Side-chain mutations in a nanobody directed at an AB hydrolase-1 domain

The site on this target, an AB hydrolase-1 domain-containing protein from the Terrabacteria group, poses a mixed chemical problem. Hydrophobic helical surface lies beside acidic and basic side chains and an accessible strand edge, so a binder must accommodate nonpolar groups, charges and backbone hydrogen-bonding partners within one footprint. No laboratory measurement is involved here: the structures are predicted, and the effect of each mutation is judged by computation.

Target sequence: MRTVISKDGTPIAFDQSGQGPALILVAGALCSRLSWSGPELAKLLAPYFTVYNYDRRGRGDSGDTRPYAVMREIEDIEVLIDEAGGSAYLYGHSSGLLLLLKQP

Starting nanobody sequence: QVQLQESGGGLVQAGGSLRLSCAASGSGVSIYITGWYRQAPGKEREQVAGISSDGGTTYADSVKGRFTISRDNDTVYLQMNSLKPEDTAVYYCAALALSLGGPLLLRRYWGQGTQVTVSS

Backbone model:
């Protein structure tokens, strides 16, 4: 487990595994990085991708900074993008991925 | 594809002001955050300021109170006041954007950079 600091100072916990193009797993509602199929999915994808499985803010080993907003969570992913070298594919639970598609 | 066009760099005396502009556009993408980075010779590129699509702003401690980021439609501005020689760098516009056709790819896109030189 490693930690990066989001723009608002929130620590974001993640696991990194595998080799290849970067891929970030996005958990669904109410899930930590360990409480859904993320670890199993990371294992399956690790031969093909460098997989980043993170805790969304307020969950698991990540910090919790309020108020919540879609843009604050996108900023959390932004620091993971920087950790990953500037880009990553996104994959995961459809309810988690809607976070990115519902921007104002 | 994201297109970033910077302008407004140049030579200015210490204590002076410059305003940088970045026109950001893209097709098939959602742009979440646009901002400015800078890189002085022999140093790593560092964030200067950013503005999110909801209007939130961030600043490096070294520029707080002197620089102001703003947005008008697709153009992002960096007003740089009270410039110091240490602000001398190439300034890059950057955007964090998601490609929407096919696999979802989130990437930071970069402009070509504009030189800012502050003479003492």
């Amino acid at each position: 487990m490693r930690t990066v600091i989001s723009k608002d100072g929130t620590p974001i916990a993640f696991d990194q595994s595998g080799q290849g193009p970067a891929l970030i797993l996005v958990a669904g509602a109410l899930c930590s990085r360990l409480s859904w199929s993320g670890p199993e999915l990371a294992k399956l994808l690790a031969p093909y991708f460098t997989v980043y499985n993170y805790d969304r803010r307020g969950r698991g080993d990540s910090g919790d900074t309020r108020p919540y907003a879609v843009m604050r969570e996108i900023e959390d992913i932004e620091v993971l993008i920087d950790e990953a070298g500037g880009s990553a594919y996104l994959y995961g639970h459809s309810s988690g991925l809607l976070l990115l598609l519902k921007q104002p | 594809q994201v297109q970033l066009q910077e302008s407004g760099g140049g030579l200015v005396q210490a204590g002076g002001s410059l305003r940088l502009s970045c026109a950001a556009s893209g097709s098939g993408v959602s742009i979440y955050i646009t901002g400015w980075y800078r890189q002085a010779p022999g140093k790593e590129r560092e964030q200067v300021a950013g503005i999110s699509s909801d209007g939130g702003t961030t600043y490096a401690d070294s520029v707080k109170g002197r620089f102001t980021i703003s947005r008008d439609n697709d153009t992002v501005y960096l007003q740089m006041n009270s410039l110091k020689p240490e602000d001398t760098a190439v300034y890059y516009c950057a955007a964090l954007a998601l490609s929407l056709g096919g696999p979802l790819l989130l990437r930071r896109y970069w402009g070509q950079g504009t030189q800012v030189t502050v003479s003492s």

Residues are numbered sequentially along each chain, without an antibody numbering scheme. Initially, the nanobody's CDR3 runs along the target from Gly86 to Leu90, while CDR1 and CDR2 reach the helix bearing target Met71 and Ile74. Every mutation is in the nanobody, and each candidate is compared with the working design, the best one so far.

The first candidate combines p.Ser30Arg and p.Ile33Lys in CDR1, and predicted affinity rises. Ser30 only grazes target Gln103, whereas the arginine lies against target Leu101 and hydrogen-bonds to its backbone. Position 33 trades packing on target Met71 for packing and a salt bridge with target Glu78. Nanobody Tyr32 loses target Gln103, and framework Gln47 loses its hydrogen bond to target Lys7. Either new basic side chain could account for the gain, since neither is tested alone. Both are carried into the working design.

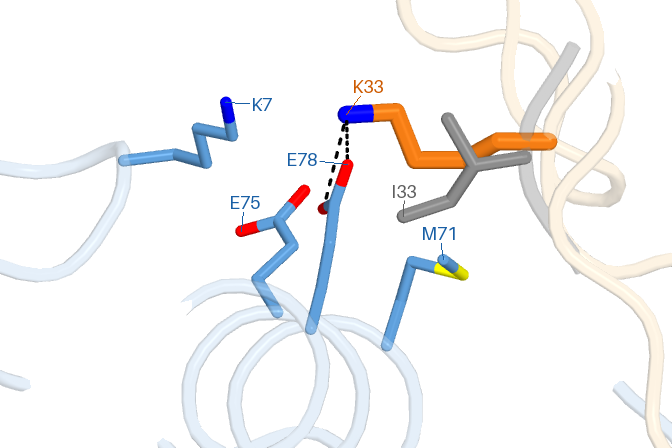
The p.Ile33Lys site near target Lys7, Met71, Glu75 and Glu78, with the old side chain gray, the new one orange and target residues blue, as in all close-ups. Throughout, dashed lines are the polar contacts of just the one model drawn; only those that persist from model to model count as bonds in the text.

With p.Leu98Tyr in CDR3, predicted affinity falls sharply. The leucine sits loosely beside target Leu90, Leu100 and Leu101, while the tyrosine reaches target Pro104, packing on it and bonding to its backbone. Despite some new contacts nearby, nanobody Arg30 lets go of target Leu101 and nanobody Tyr32 leaves target Ile74. The larger ring appears to disturb the seating of CDR1, and Leu98 stays.

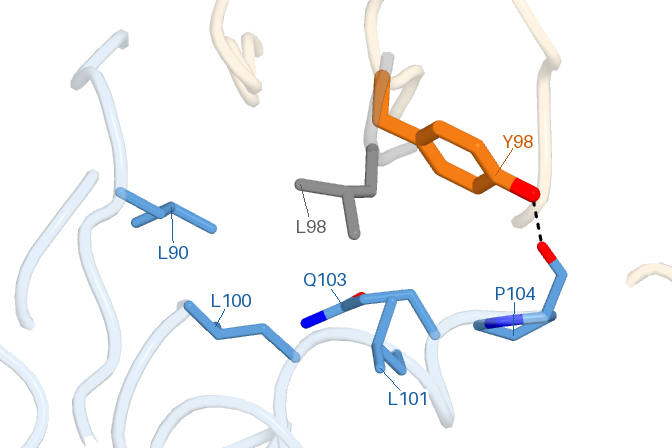
The p.Leu98Tyr site with target Leu90, Leu100, Leu101, Gln103 and Pro104.

The CDR3 mutation p.Leu106Ile leaves predicted affinity essentially unchanged. Isoleucine reproduces leucine's packing on target Ile77, Ile81 and Leu90, as well as the main-chain hydrogen bond to target Ala88. This hydrophobic patch seems to accept either branching pattern, and the working design keeps leucine.

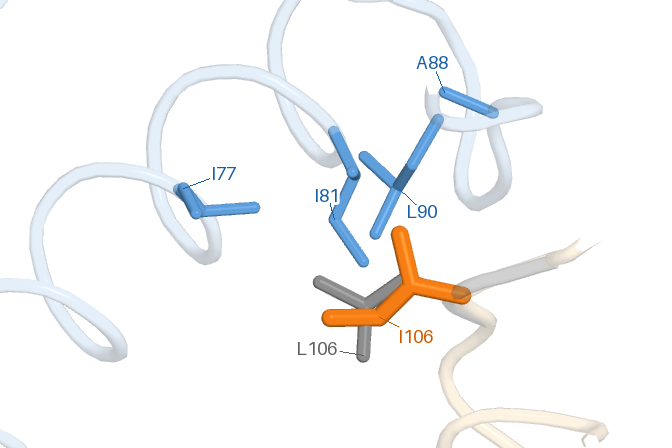
The p.Leu106Ile site with target Ile77, Ile81, Ala88 and Leu90.

Also in CDR3, p.Leu96Tyr produces a large fall in predicted affinity. Leucine rests on target Glu78 and Ile81; tyrosine keeps the former and hydrogen-bonds to target Asp82, but gives up Ile81. Although other contacts form, nanobody Tyr32 loses its bond to the target Leu100 backbone, and nanobody Ser52 and Asp54 come away from target Met71. The added polar contacts probably cannot repay the disrupted packing, and the mutation is dropped.

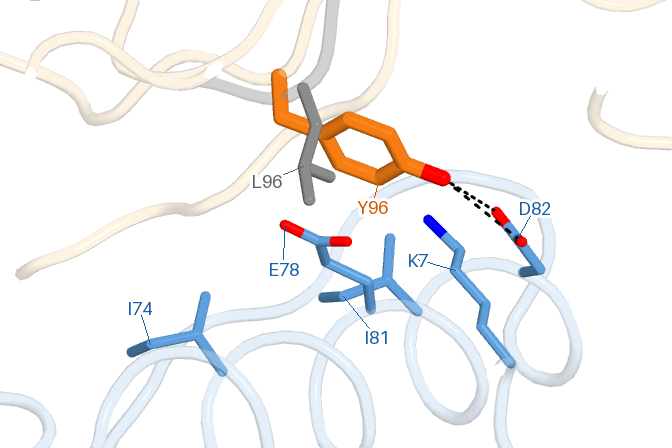
The p.Leu96Tyr site with target Ile74, Glu78, Ile81 and Asp82.

Predicted affinity falls steeply with p.Arg108Asn in CDR3. The arginine packs on target Glu78, forms salt bridges with both Glu78 and Asp82, and makes a main-chain hydrogen bond to target Gly86. Short, neutral asparagine merely brushes this region, and nanobody Leu96 also loses target Ile81. The acidic pair apparently calls for reach and positive charge, even with target Lys7 close by, so Arg108 is retained.

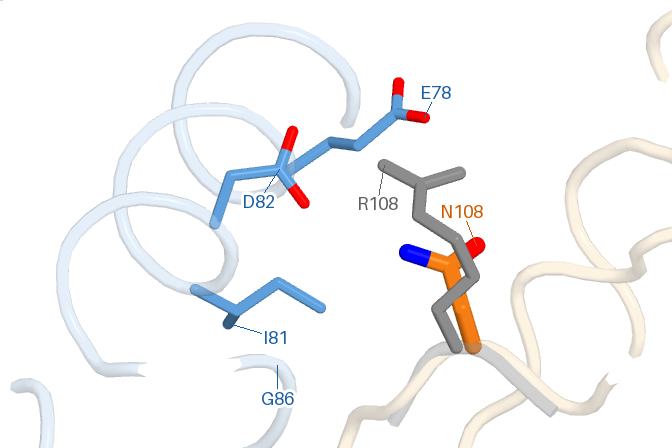
The p.Arg108Asn site with target Glu78, Ile81, Asp82 and Gly86.

The next candidate, p.Arg108Met, lowers predicted affinity. Methionine preserves the main-chain bond to target Gly86, but the salt bridges and the packing on target Glu78 disappear, as does the contact between nanobody Leu96 and target Ile81. A long, flexible side chain without charge seems an incomplete substitute, and it is not adopted.

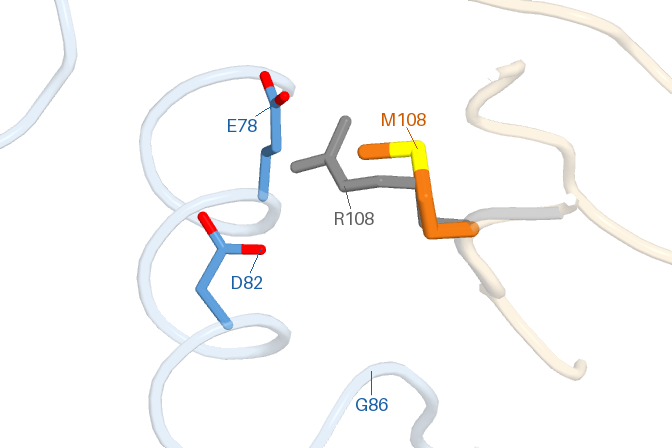
The p.Arg108Met site with target Glu78, Asp82 and Gly86.

In CDR2, p.Ser52Tyr has no clear effect on predicted affinity. Serine contacts target Met71, whereas tyrosine lies on target Glu75 and hydrogen-bonds to target Glu78. Nanobody Arg30 gains a bond to the target Leu100 backbone, and nanobody Gln47 recovers target Lys7. These additions bring no evident advantage, perhaps because they are offset by the loss at Met71, and serine remains.

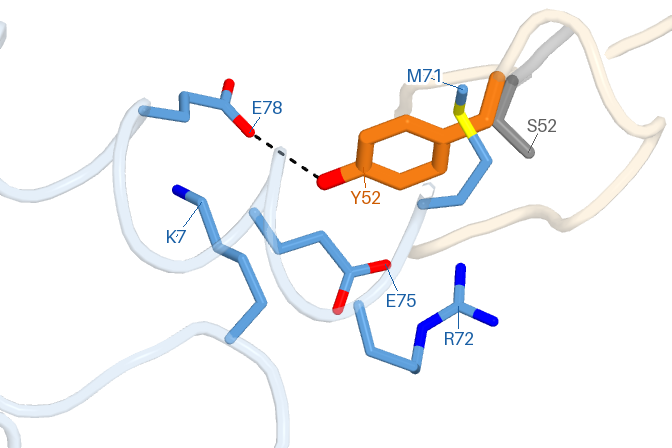
The p.Ser52Tyr site with target Met71, Glu75 and Glu78.

When p.Arg107Asn and p.Arg108Asn are made together in CDR3, predicted affinity falls substantially. Asn107 still rests on target Ser87 and Asn108 holds the main-chain bond to target Gly86, but the salt bridges are gone and nanobody Leu96 again leaves target Ile81. Because p.Arg108Asn alone causes a large fall, the effect of the change at position 107 cannot be discerned. Neither mutation is kept.

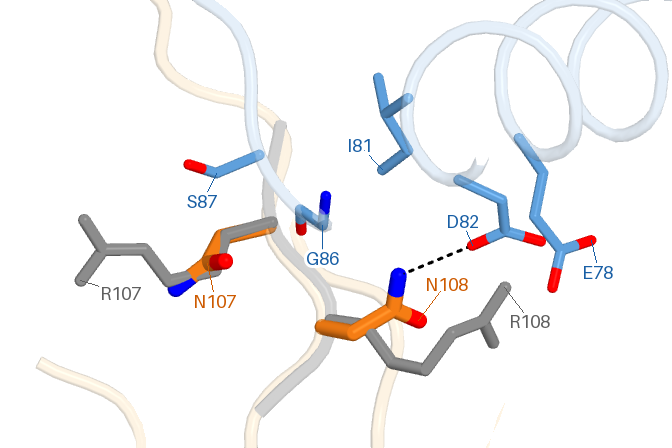
The p.Arg107Asn and p.Arg108Asn sites with target Glu78, Asp82, Gly86 and Ser87.

Introducing p.Arg108Tyr makes predicted affinity fall. Tyrosine packs on target Glu78 and hydrogen-bonds to it, but does not maintain the arginine's links to target Asp82 and Gly86. Every replacement at this position removes the salt bridges and loosens nanobody Leu96 from target Ile81, suggesting that arginine both pairs with the acids and steadies neighboring packing. It stays in the working design.

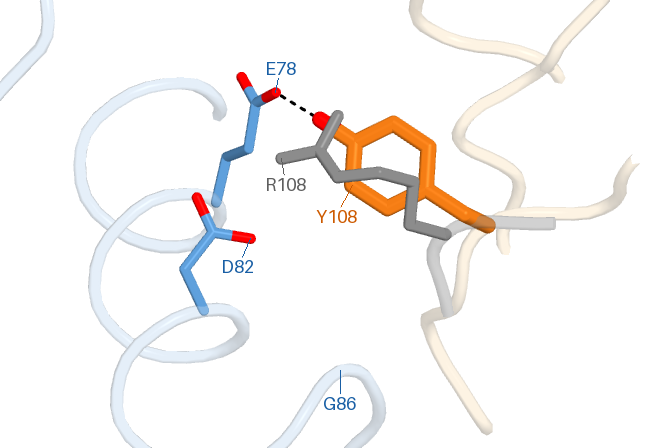
The p.Arg108Tyr site with target Glu78, Asp82 and Gly86.

Predicted affinity holds about level with p.Lys33Arg in CDR1. Arginine keeps the lysine's packing and salt bridge with target Glu78, while coming near the positive charge of target Lys7. Either basic residue appears adequate, and lysine is retained.

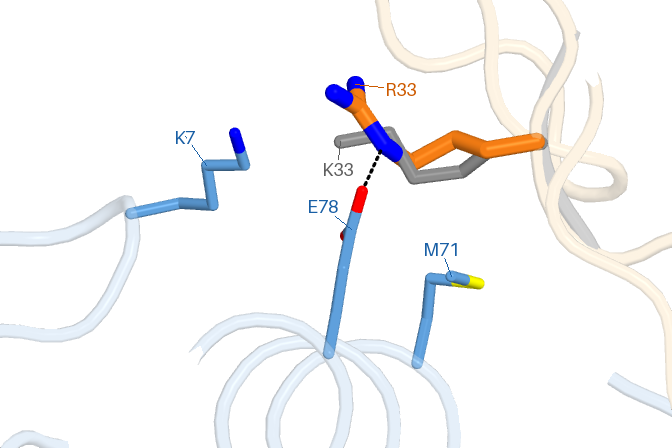
The p.Lys33Arg site with target Lys7, Met71 and Glu78.

A candidate pairing p.Arg30Tyr in CDR1 with p.Pro103Val in CDR3 shows a fall in predicted affinity. Position 30 exchanges its packing and backbone bond at target Leu101 for packing and a hydrogen bond at target Gln103. The valine contacts target Tyr89, as the proline does. Losing the Leu101 contact or the proline's rigidity could be responsible, but the two are not separated, and both mutations are discarded.

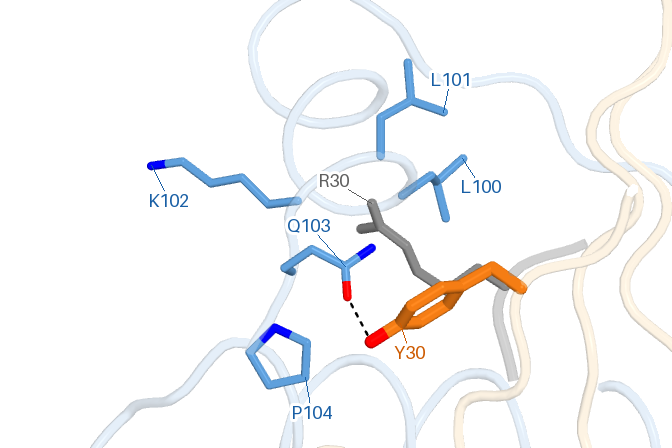
The p.Arg30Tyr site with target Leu100, Leu101, Lys102, Gln103 and Pro104.

The CDR3 mutation p.Arg107Tyr brings a pronounced fall in predicted affinity. Both side chains rest on target Ser87, and the only contact lost is between nanobody Ser52 and target Met71. The contacts do not explain a change of this size. Arg107 remains.

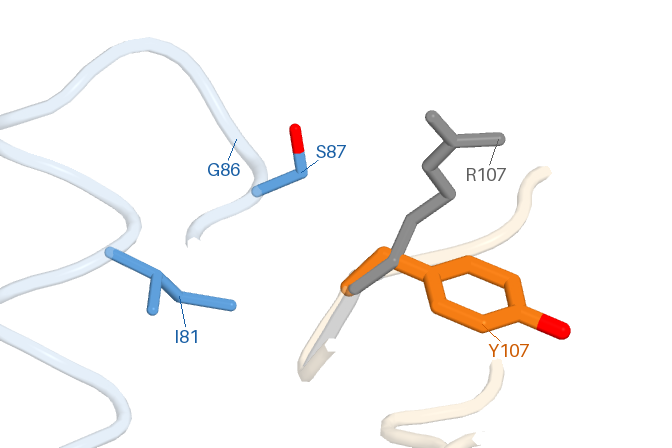
The p.Arg107Tyr site with target Ile81, Gly86 and Ser87.

With p.Leu106Gln, predicted affinity falls markedly. The leucine nestles among target Ile77, Ile81 and Leu90, but the glutamine candidate yields no reliable binding arrangement from which to read new contacts. Given that isoleucine is tolerated, a likely cause is the cost of burying a polar amide among hydrocarbon side chains. Leucine is kept.

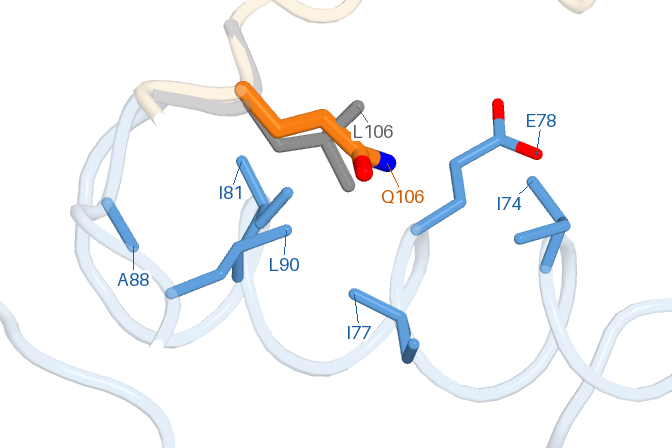
The p.Leu106Gln site with target Ile77, Ile81, Ala88 and Leu90.

Placing an acid in CDR3 through p.Leu98Asp reduces predicted affinity. Aspartate finds no lasting partner where leucine lightly touches target Leu90, Leu100 and Leu101. As with tyrosine here, other contacts appear, but nanobody Arg30 loses target Leu101 and nanobody Tyr32 loses target Ile74. This shared pattern suggests that Leu98 helps to position CDR1 despite its modest direct contact, and it is retained.

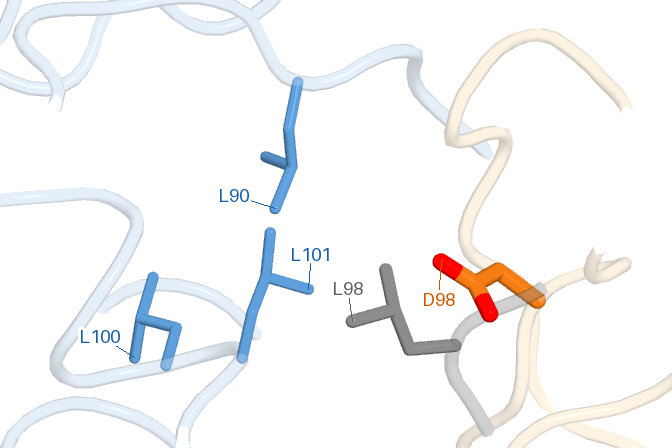
The p.Leu98Asp site with target Leu90, Leu100 and Leu101.

For p.Ser53Phe in CDR2, predicted affinity rises. Serine scarcely reaches target Met71 and Pro104, whereas the phenyl ring packs against both. Nanobody Leu98 also settles onto target Leu100, and nanobody Arg30 bonds to that residue's backbone. The ring plausibly fills a vacant nonpolar space without displacing its neighbors, and Phe53 joins the working design.

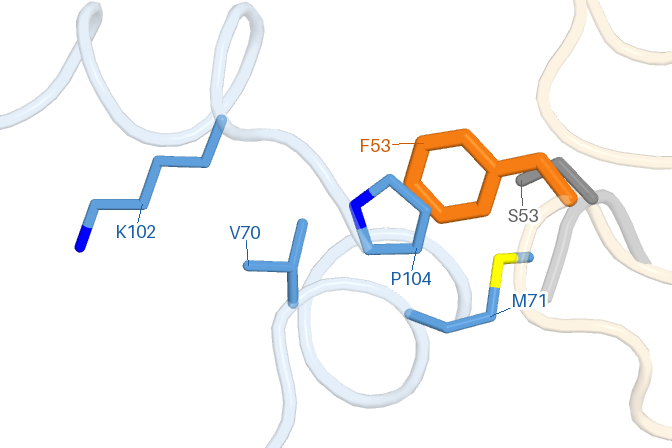
The p.Ser53Phe site with target Val70, Met71, Lys102 and Pro104.

The CDR2 mutation p.Thr58Arg raises predicted affinity. Threonine has no persistent contact with the target, while arginine forms a salt bridge with target Glu75 and lies along target Lys7. Nanobody Gln47 also regains its hydrogen bond to Lys7. The new ion pair probably outweighs repulsion from nearby target Arg72, and the mutation is carried forward.

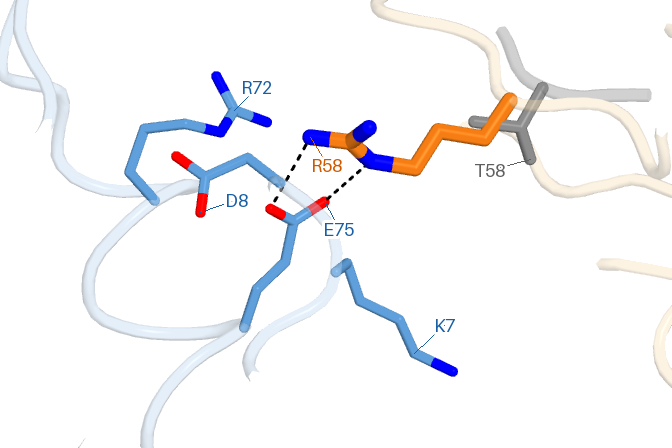
The p.Thr58Arg site with target Lys7, Asp8, Arg72 and Glu75.

The best design overall carries p.Ser30Arg, p.Ile33Lys, p.Ser53Phe and p.Thr58Arg. Its predicted affinity is far above that of the starting nanobody, and its interface is modelled with confidence.

Final nanobody sequence: QVQLQESGGGLVQAGGSLRLSCAASGSGVRIYKTGWYRQAPGKEREQVAGISFDGGTRYADSVKGRFTISRDNDTVYLQMNSLKPEDTAVYYCAALALSLGGPLLLRRYWGQGTQVTVSS

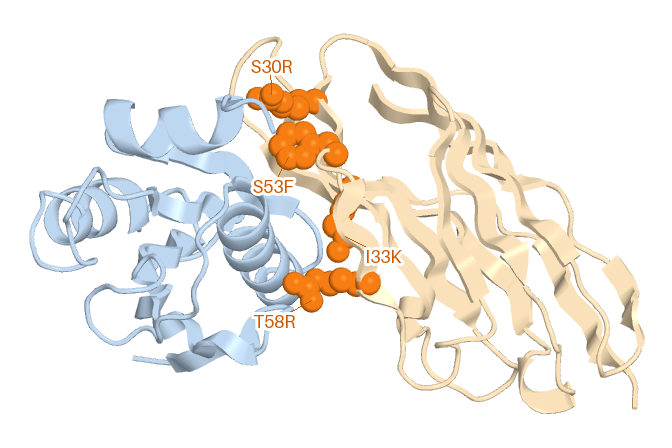
The whole final complex, with the target pale blue, the nanobody pale orange and side chains that differ from the start shown as orange spheres.

For this target, the predictions favor a CDR3 that pairs its backbone with target Gly86, Ala88 and Leu90 and presents leucine or isoleucine at position 106 to target Ile77, Ile81 and Leu90. They also favor leucine at nanobody positions 96 and 98, and phenylalanine at 53 against target Met71 and Pro104. The acidic helix face is best met by long, basic side chains: arginine at 108 for target Glu78 and Asp82, arginine at 58 for target Glu75, and lysine or arginine at 33 for Glu78. Nanobody Arg30 and Tyr32 bond to the target backbone around Leu100, although the separate contributions of Arg30 and Lys33 remain unresolved.

The predictions disfavor a neutral residue at nanobody position 108, a polar amide at 106, aspartate at 98, and tyrosine at 96, 98 or 107. A new hydrogen bond appears to be of little use when it comes at the expense of established packing or salt bridges.